Engineer: The target is a bacterial DUF4258 domain-containing protein, with this sequence: MIGRDEDVVDVLQFPDEVRRSRKDINVFLFYRLERPGRWICVAAKRPNGQGFLLTAYPTDSIKQGELIWMK

The starting binder is a nanobody: QVQLVESGGGSVQAGGSLRLSCAASGSISSIDFMGWYRQAPGKQRELVAAIHEFGVTVYADFVKGRFTISRDNAKNTVYLQMNSLKPEDTAVYYCKATRYDPSSPDGYETYWGQGTQVTVSS

Predicted structure:
């Protein structure tokens, strides 16, 4: 993960769009536009006693989920 | 617009506990990120823990389950429970808040507290 920890925090601080997963209501998807046609998505799970999720990946498409906020 | 007031710092022996608080005042957007950073003498300021409005949390690797960040939305206050403290945790701890403001040129504004000293003795 090359410099990705700082990128993850940037996406969480300054998202362009936030969605909630339809598969798990405790999972949120934070999207930030990295460059035209490319997004960084951070999938993060709020604590609920069932473990912890924080993962980041680039994507050219925003996956389905309930839009809850956009810039 | 947003002011951050930190409290709870102090001196403790290794293995001890402290609870830091950071109260935010002013207008806070519906999407915000609040967290704790620390800076030891001669080192760069580094993330300790952060919490997003939706309850998502992030911890630095060095925390290793010893610290817990939490948030009281009714009080606009973020807490850092610090357990099993080590001398290496000695630093000034800073509260940070980021909020979205559509009237801002960049859309986001960042605020820092003045810092609170944490000292852990052997």
């Amino acid at each position: 993960m090359i410099g990705r920890d700082e990128d993850v925090v940037d996406v969480l601080q300054f998202p362009d769009e936030v969605r909630r997963s339809r598969k798990d209501i405790n999972v949120f998807l934070f999207y930030r536009l990295e460059r035209p046609g490319r997004w960084i998505c951070v999938a993060a799970k709020r604590p609920n006693g069932q473990g912890f999720l924080l993962t980041a990946y680039p994507t050219d498409s925003i996956k389905q989920g309930e839009l809850i906020w956009m810039k | 617009q947003v002011q951050l007031v930190e409290s709870g710092g102090g001196s403790v022996q290794a293995g001890g506990s402290l609870r830091l608080s950071c109260a935010a005042s002013g207008s806070i957007s519906s999407i915000d990120f609040m967290g704790w950073y620390r800076q030891a003498p001669g080192k760069q300021r580094e993330l300790v823990a952060a919490i997003h409005e939706f309850g998502v949390t992030v911890y630095a690797d060095f925390v290793k389950g010893r610290f817990t960040i939490s948030r009281d939305n009714a009080k606009n206050t973020v807490y850092l429970q610090m357990n099993s403290l080590k001398p290496e945790d000695t630093a000034v701890y800073y509260c940070k808040a980021t909020r979205y403001d559509p009237s801002s040129p960049d859309g986001y504004e960042t605020y820092w507290g003045q810092g609170t000293q944490v000292t852990v003795s052997s």

Where does it sit?

Analyst: Across a largely hydrophobic site that includes target helix residues V9, L12 and Q13, loop residues F14 and P15, and strand residues F28, F30 and W69. Every structure and change in binding here is computed, not measured.

Engineer: Binder V56, in CDR2, rests against target F28, F30, A44 and R46. What does V56I do to the strength of the complex?

Analyst: Weakens it, by prediction. Isoleucine adds target F52, but binder T57 loses target P47. The extra carbon may fit awkwardly in this pose.

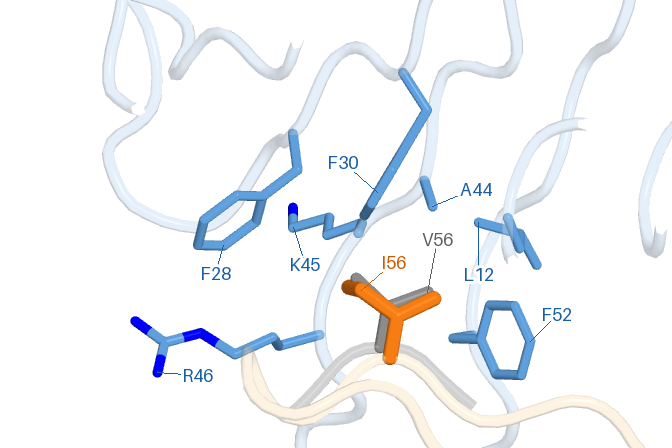
V56I near target F28, F30, A44 and F52, with the old side chain gray, the new orange and target residues blue. Only one of the repeated predictions is pictured each time, with dashes for its possible hydrogen bonds; the discussion ignores those that don't recur across predictions.

Engineer: Binder H52, in CDR2, touches target F30. Briefly: H52W and binding?

Analyst: Impairs it badly in the model, with no reliable pose. Tryptophan may be too bulky here.

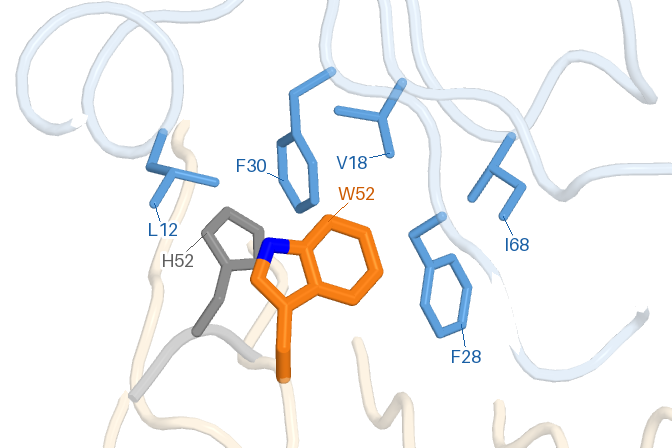
H52W beside target L12, F28 and F30.

Engineer: Binder F33, in CDR1, covers target V9, L12 and Q13. Would you estimate that F33E strengthens, weakens or preserves binding?

Analyst: Weakens it greatly, by this estimate. The mutant cannot be placed with confidence. A carboxylate probably suits that greasy helix face poorly.

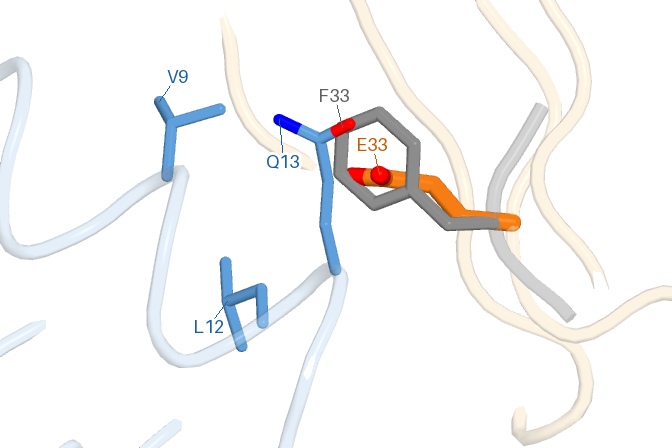
F33E laid onto the earlier pose, with target V9, L12 and Q13.

Engineer: Binder Y108, in CDR3, lies against target F14 and P15 and hydrogen-bonds to the P15 backbone. Describe the change in predicted affinity from Y108L.

Analyst: Predicted affinity falls steeply, and the pose is uncertain. Leucine lacks both ring and hydroxyl, and either could matter.

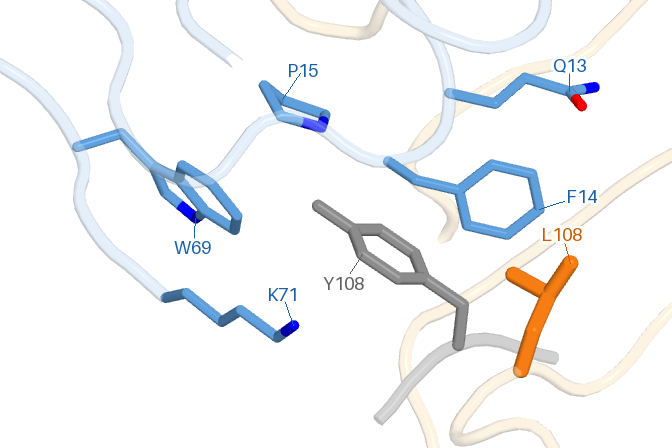
Y108L beside target F14 and P15.

Engineer: After Y108S, replacing that same tyrosine, does the nanobody bind more or less avidly?

Analyst: Less avidly, the model suggests. Serine touches target F14 and hydrogen-bonds to the Q13 backbone, while the pose shifts and CDR2 contacts rearrange. That bond apparently cannot replace what tyrosine supplies.

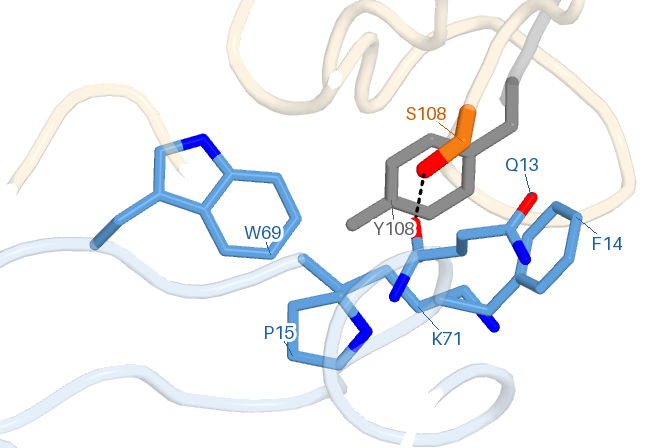
Y108S with target Q13, F14 and P15.

Engineer: Binder D32, in CDR1, has no consistent target contact. How does D32H fare against the current lead, still the starting design?

Analyst: It fares better in the prediction and becomes the current lead. Histidine meets target W69, and binder V56 gains target F52, although packing on target P47 and P15 is lost. A ring may suit this aromatic neighbourhood better than a charge.

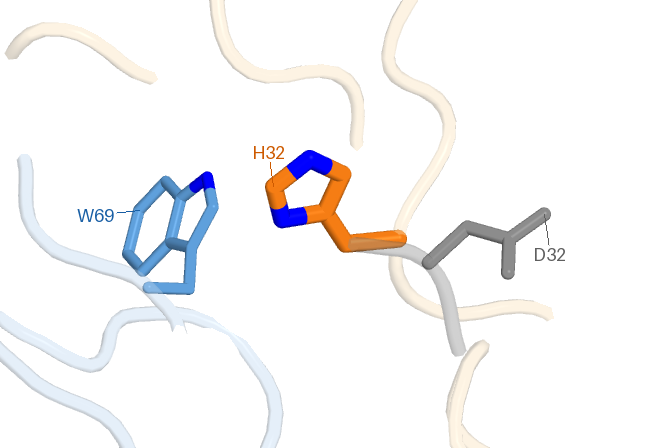
D32H beside target W69.

Engineer: Back to binder F33, on target V9, L12 and Q13. What does F33S do to the complex?

Analyst: Weakens it, as modelled. Serine only grazes target Q13, which trades a hydrogen bond from binder T98 for one from binder Y37. Losing the ring's cover over the helix is the likely cost.

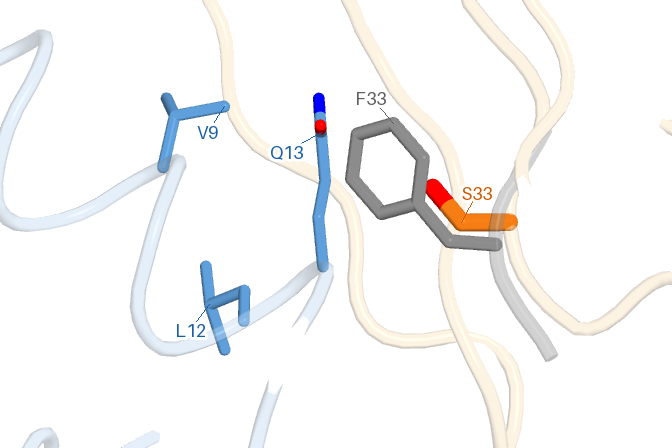
F33S with target V9, L12 and Q13.

Engineer: Binder Y100, in CDR3, leans on target W69 and K71. Briefly: Y100L and binding?

Analyst: No notable predicted effect, so tyrosine stays. Leucine keeps both contacts, suggesting that hydrophobic bulk is enough here.

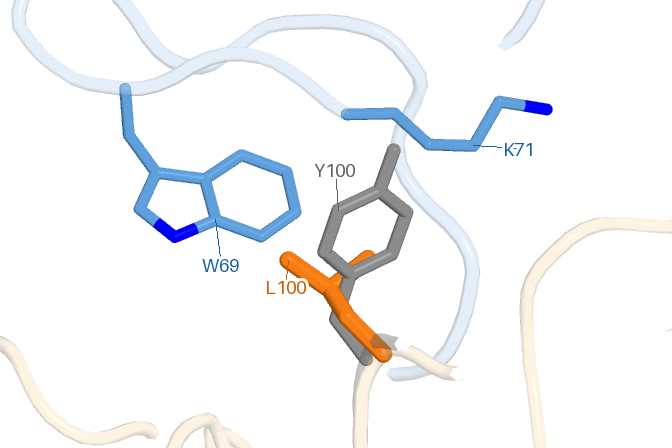
Y100L beside target W69 and K71.

Engineer: Binder Y108 now touches target F14 and K71 and bonds to the P15 backbone. What is your best estimate for Y108H?

Analyst: Weaker binding, by this estimate. Histidine keeps target F14 and the backbone bond, but binder positions 100 and 108 lose target K71, and binder H32 loses target W69. A smaller ring seems insufficient even with that bond.

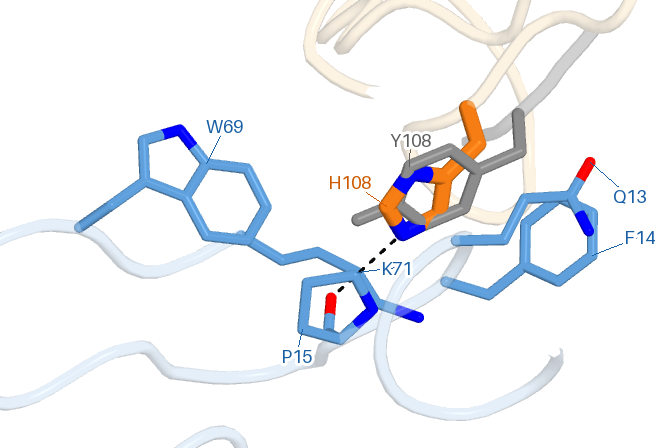
Y108H with target F14, P15, W69 and K71.

Engineer: Binder G55, in CDR2, grazes target F52, and binder Y108 sits as before. How does predicted affinity change with G55K plus Y108L?

Analyst: Predicted affinity falls sharply, and no dependable pose emerges. Y108L was damaging alone, so the lysine's share is unknown.

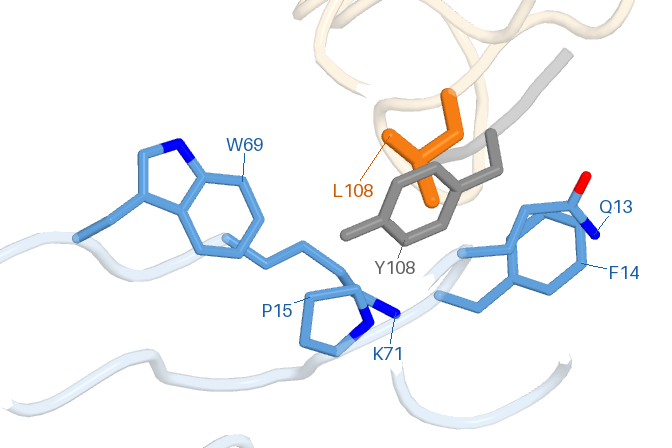
Y108L in the double mutant, near target F14, P15 and K71.

Engineer: With H32 in place, binder V56 touches target F28, F30, A44 and F52. After V56I, does this design bind more or less avidly?

Analyst: More avidly, the model suggests, making it the current lead. The pose shifts: isoleucine leaves target F28 and adds L12, G51 and L53, while binder H32 moves from target W69 to Q13. Only D32H separates this from the earlier V56I mutant, so histidine may permit a pose that accommodates the larger side chain.

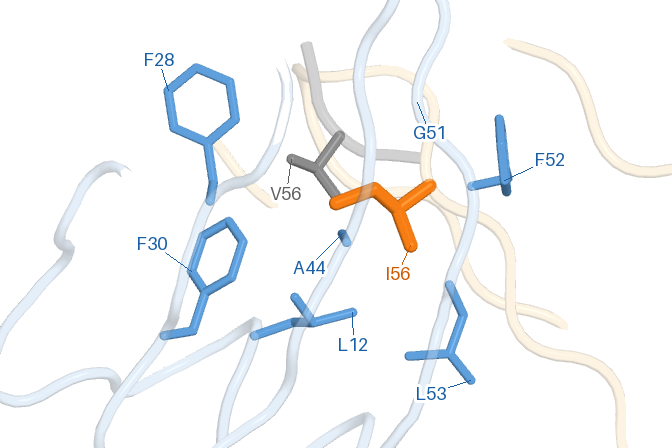
V56I among target L12, F30, A44, G51, F52 and L53.

Engineer: Binder H32 now rests on target Q13 and hydrogen-bonds to its backbone. How does H32N fare against the current lead?

Analyst: It fares far worse, by prediction. Asparagine keeps the bond but loses the packing, and binder F54 and I56 lose target G51. The ring probably helps hold the whole pose.

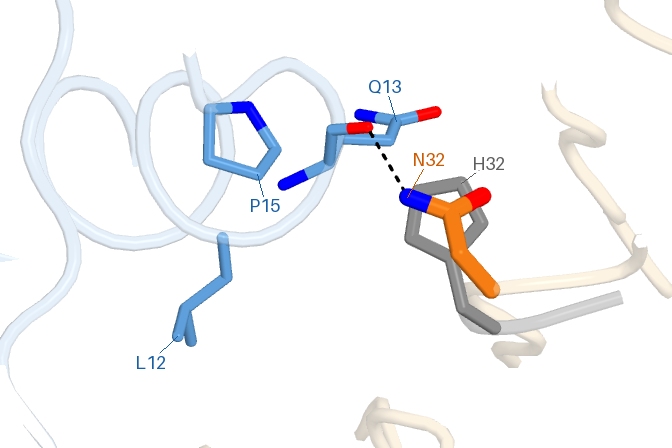
H32N near target L12, Q13 and P15.

Engineer: Binder E53, in CDR2, just brushes target R46, and binder D106, in CDR3, skims target K71. What do E53I and D106G together do to the complex?

Analyst: Strengthen it, as computed, and both join the current lead. The new residues remain peripheral, so their own contacts don't explain it. Binder F33 regains target L12 and binder Y100 regains target K71, hinting at better-seated loops, but neither mutation can be credited alone.

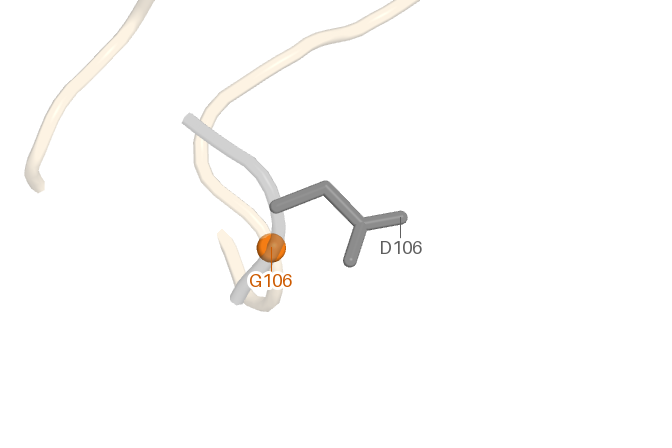
D106G, with no target residue close enough to draw.

Engineer: Binder F54, in CDR2, nestles against target F28, F30 and R46, its backbone hydrogen-bonding to R46 and G51. Briefly: F54E and binding?

Analyst: Impairs it severely in the model. Glutamate keeps only target F28 and the bond to R46, and neighbouring CDR2 contacts thin out. Despite the nearby arginine, this patch seems to prefer a ring to an acid.

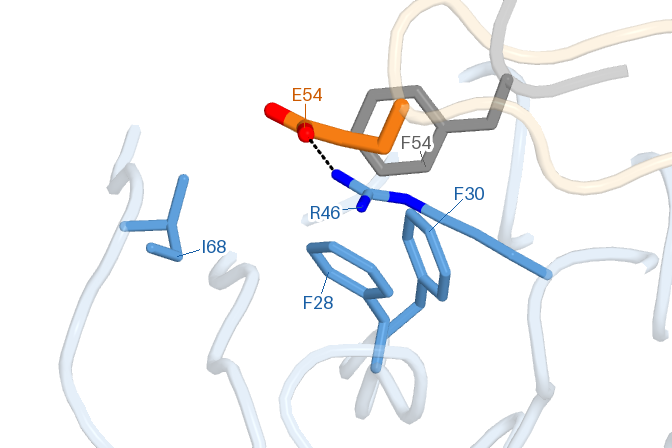
F54E beside target F28, F30 and R46.

Engineer: Binder F33 again covers target V9, L12 and Q13. Would F33A strengthen, weaken or preserve binding?

Analyst: Weaken it greatly, by this estimate, leaving no trustworthy pose. Alanine is nonpolar but small, so size probably matters too.

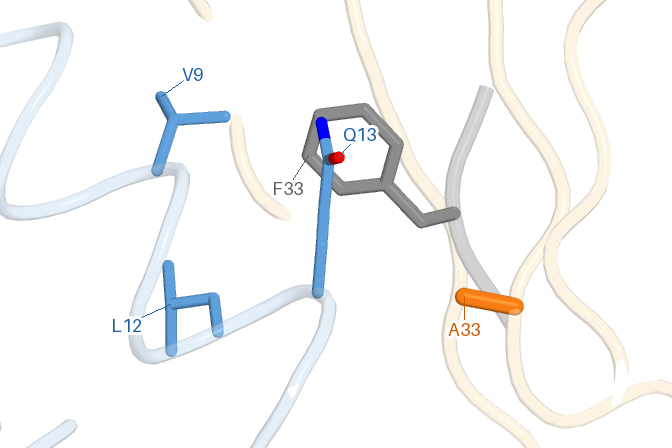
F33A with target V9, L12 and Q13.

Engineer: Binder Y108 now contacts target F14, P15 and K71, still bonding to the P15 backbone. Describe the change in predicted affinity from Y108L here.

Analyst: Predicted affinity falls heavily. Leucine reaches only target F14, and binder Y100 loses target K71. The gains elsewhere apparently don't make this tyrosine dispensable.

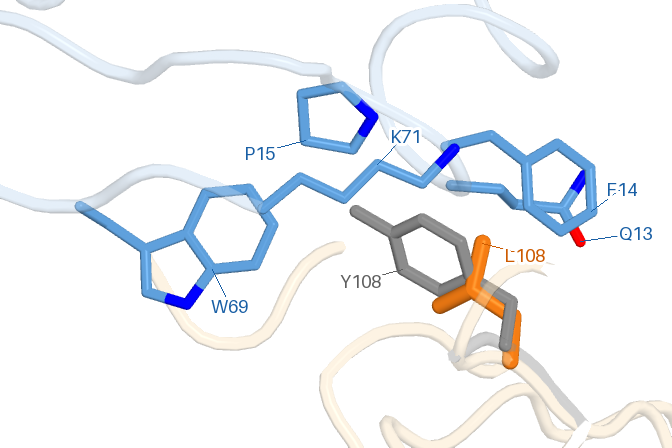
Y108L near target F14, P15 and K71.

Engineer: Binder I53 and G106 only skim target R46 and K71, respectively. After I53L with G106R, is binding more or less avid?

Analyst: Much less avid, the prediction suggests. Leucine makes no lasting contact, arginine merely brushes target F14 and K71, and CDR2 loses its bond to target G51 and packing on target L53 and D5. Repulsion from K71 or altered loop shape could contribute, but the mutations aren't separated.

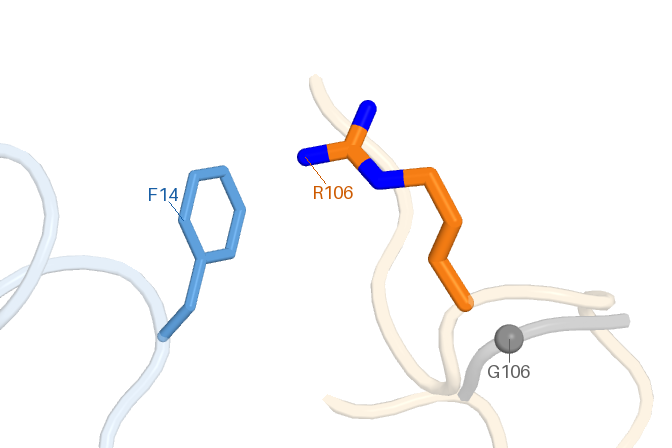
G106R near target F14, with the old binder laid onto the new pose.

Engineer: Binder I56 sits among target L12, F30, A44, G51, F52 and L53. How does the reversion I56V fare against the current lead?

Analyst: It fares far worse, as modelled. Valine returns to target F28 but gives up L12, G51 and L53, and binder H32 loses its packing against target Q13. The extra carbon now appears central to the fit.

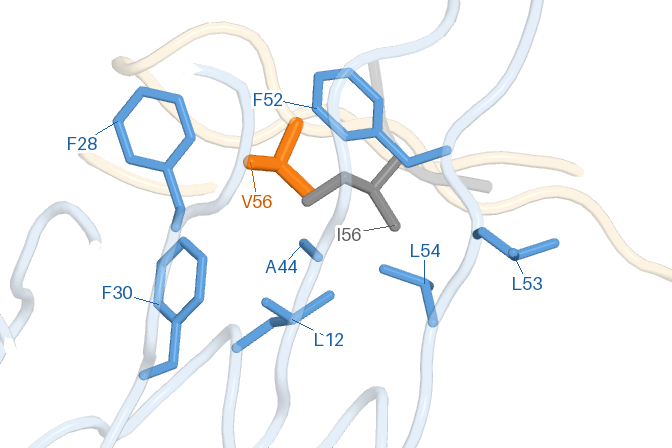
I56V among target L12, F28, F30, F52 and L53.

Engineer: Binder Y108 still holds target F14, P15 and K71. What does Y108V do to the strength of the complex?

Analyst: Weakens it, by prediction. Valine keeps only target F14, while binder T98 loses its bond to target Q13 and its contact with F14. Valine probably lacks tyrosine's reach, though the contacts don't explain why it costs less than leucine.

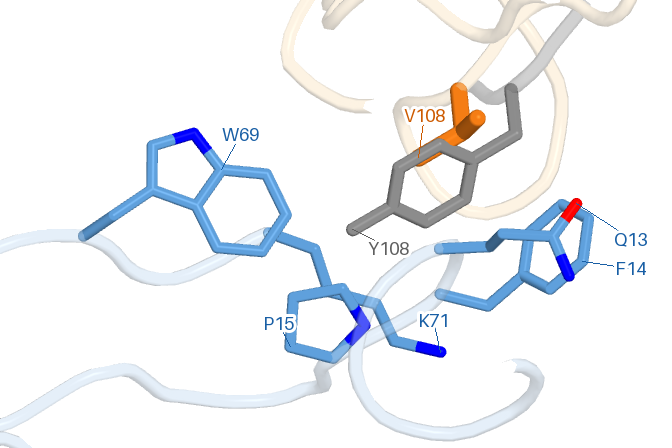
Y108V beside target Q13, F14, P15 and K71.

Engineer: Which design comes out best overall?

Analyst: The one carrying D32H, E53I, V56I and D106G, predicted to bind far better than the start, with a confidently modelled interface. Its sequence is: QVQLVESGGGSVQAGGSLRLSCAASGSISSIHFMGWYRQAPGKQRELVAAIHIFGITVYADFVKGRFTISRDNAKNTVYLQMNSLKPEDTAVYYCKATRYDPSSPGGYETYWGQGTQVTVSS

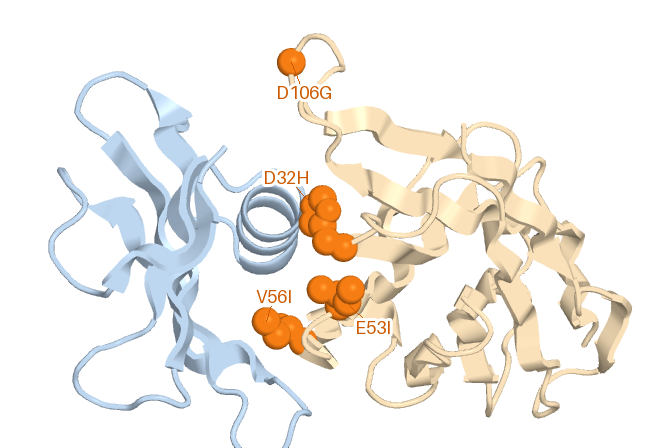
The final complex, target pale blue and binder pale orange, with side chains that differ from the start as orange spheres.

Engineer: So what does this target want from a binder?

Analyst: The predictions favor well-fitted hydrophobic side chains, supported by hydrogen bonds to the target's backbone. That means phenylalanine at binder position 33 over the target helix, and another at 54 against target F28, F30 and R46. Histidine at 32 packs and bonds at target Q13, and in its company isoleucine at 56 fills the space among target L12, F30 and L53. Tyrosine at 108 spans target F14, P15 and K71 and outperforms every replacement tried.

Binder position 100 accepts leucine as well as tyrosine, and the peripheral I53 and G106 are favored as a pair. The predictions argue against acids at 33 or 54, small residues at 33, asparagine at 32, tryptophan at 52, and leucine at 53 combined with arginine at 106. They also caution against judging a mutation on one background: isoleucine at 56 is disfavored with aspartate at 32 and favored with histidine there.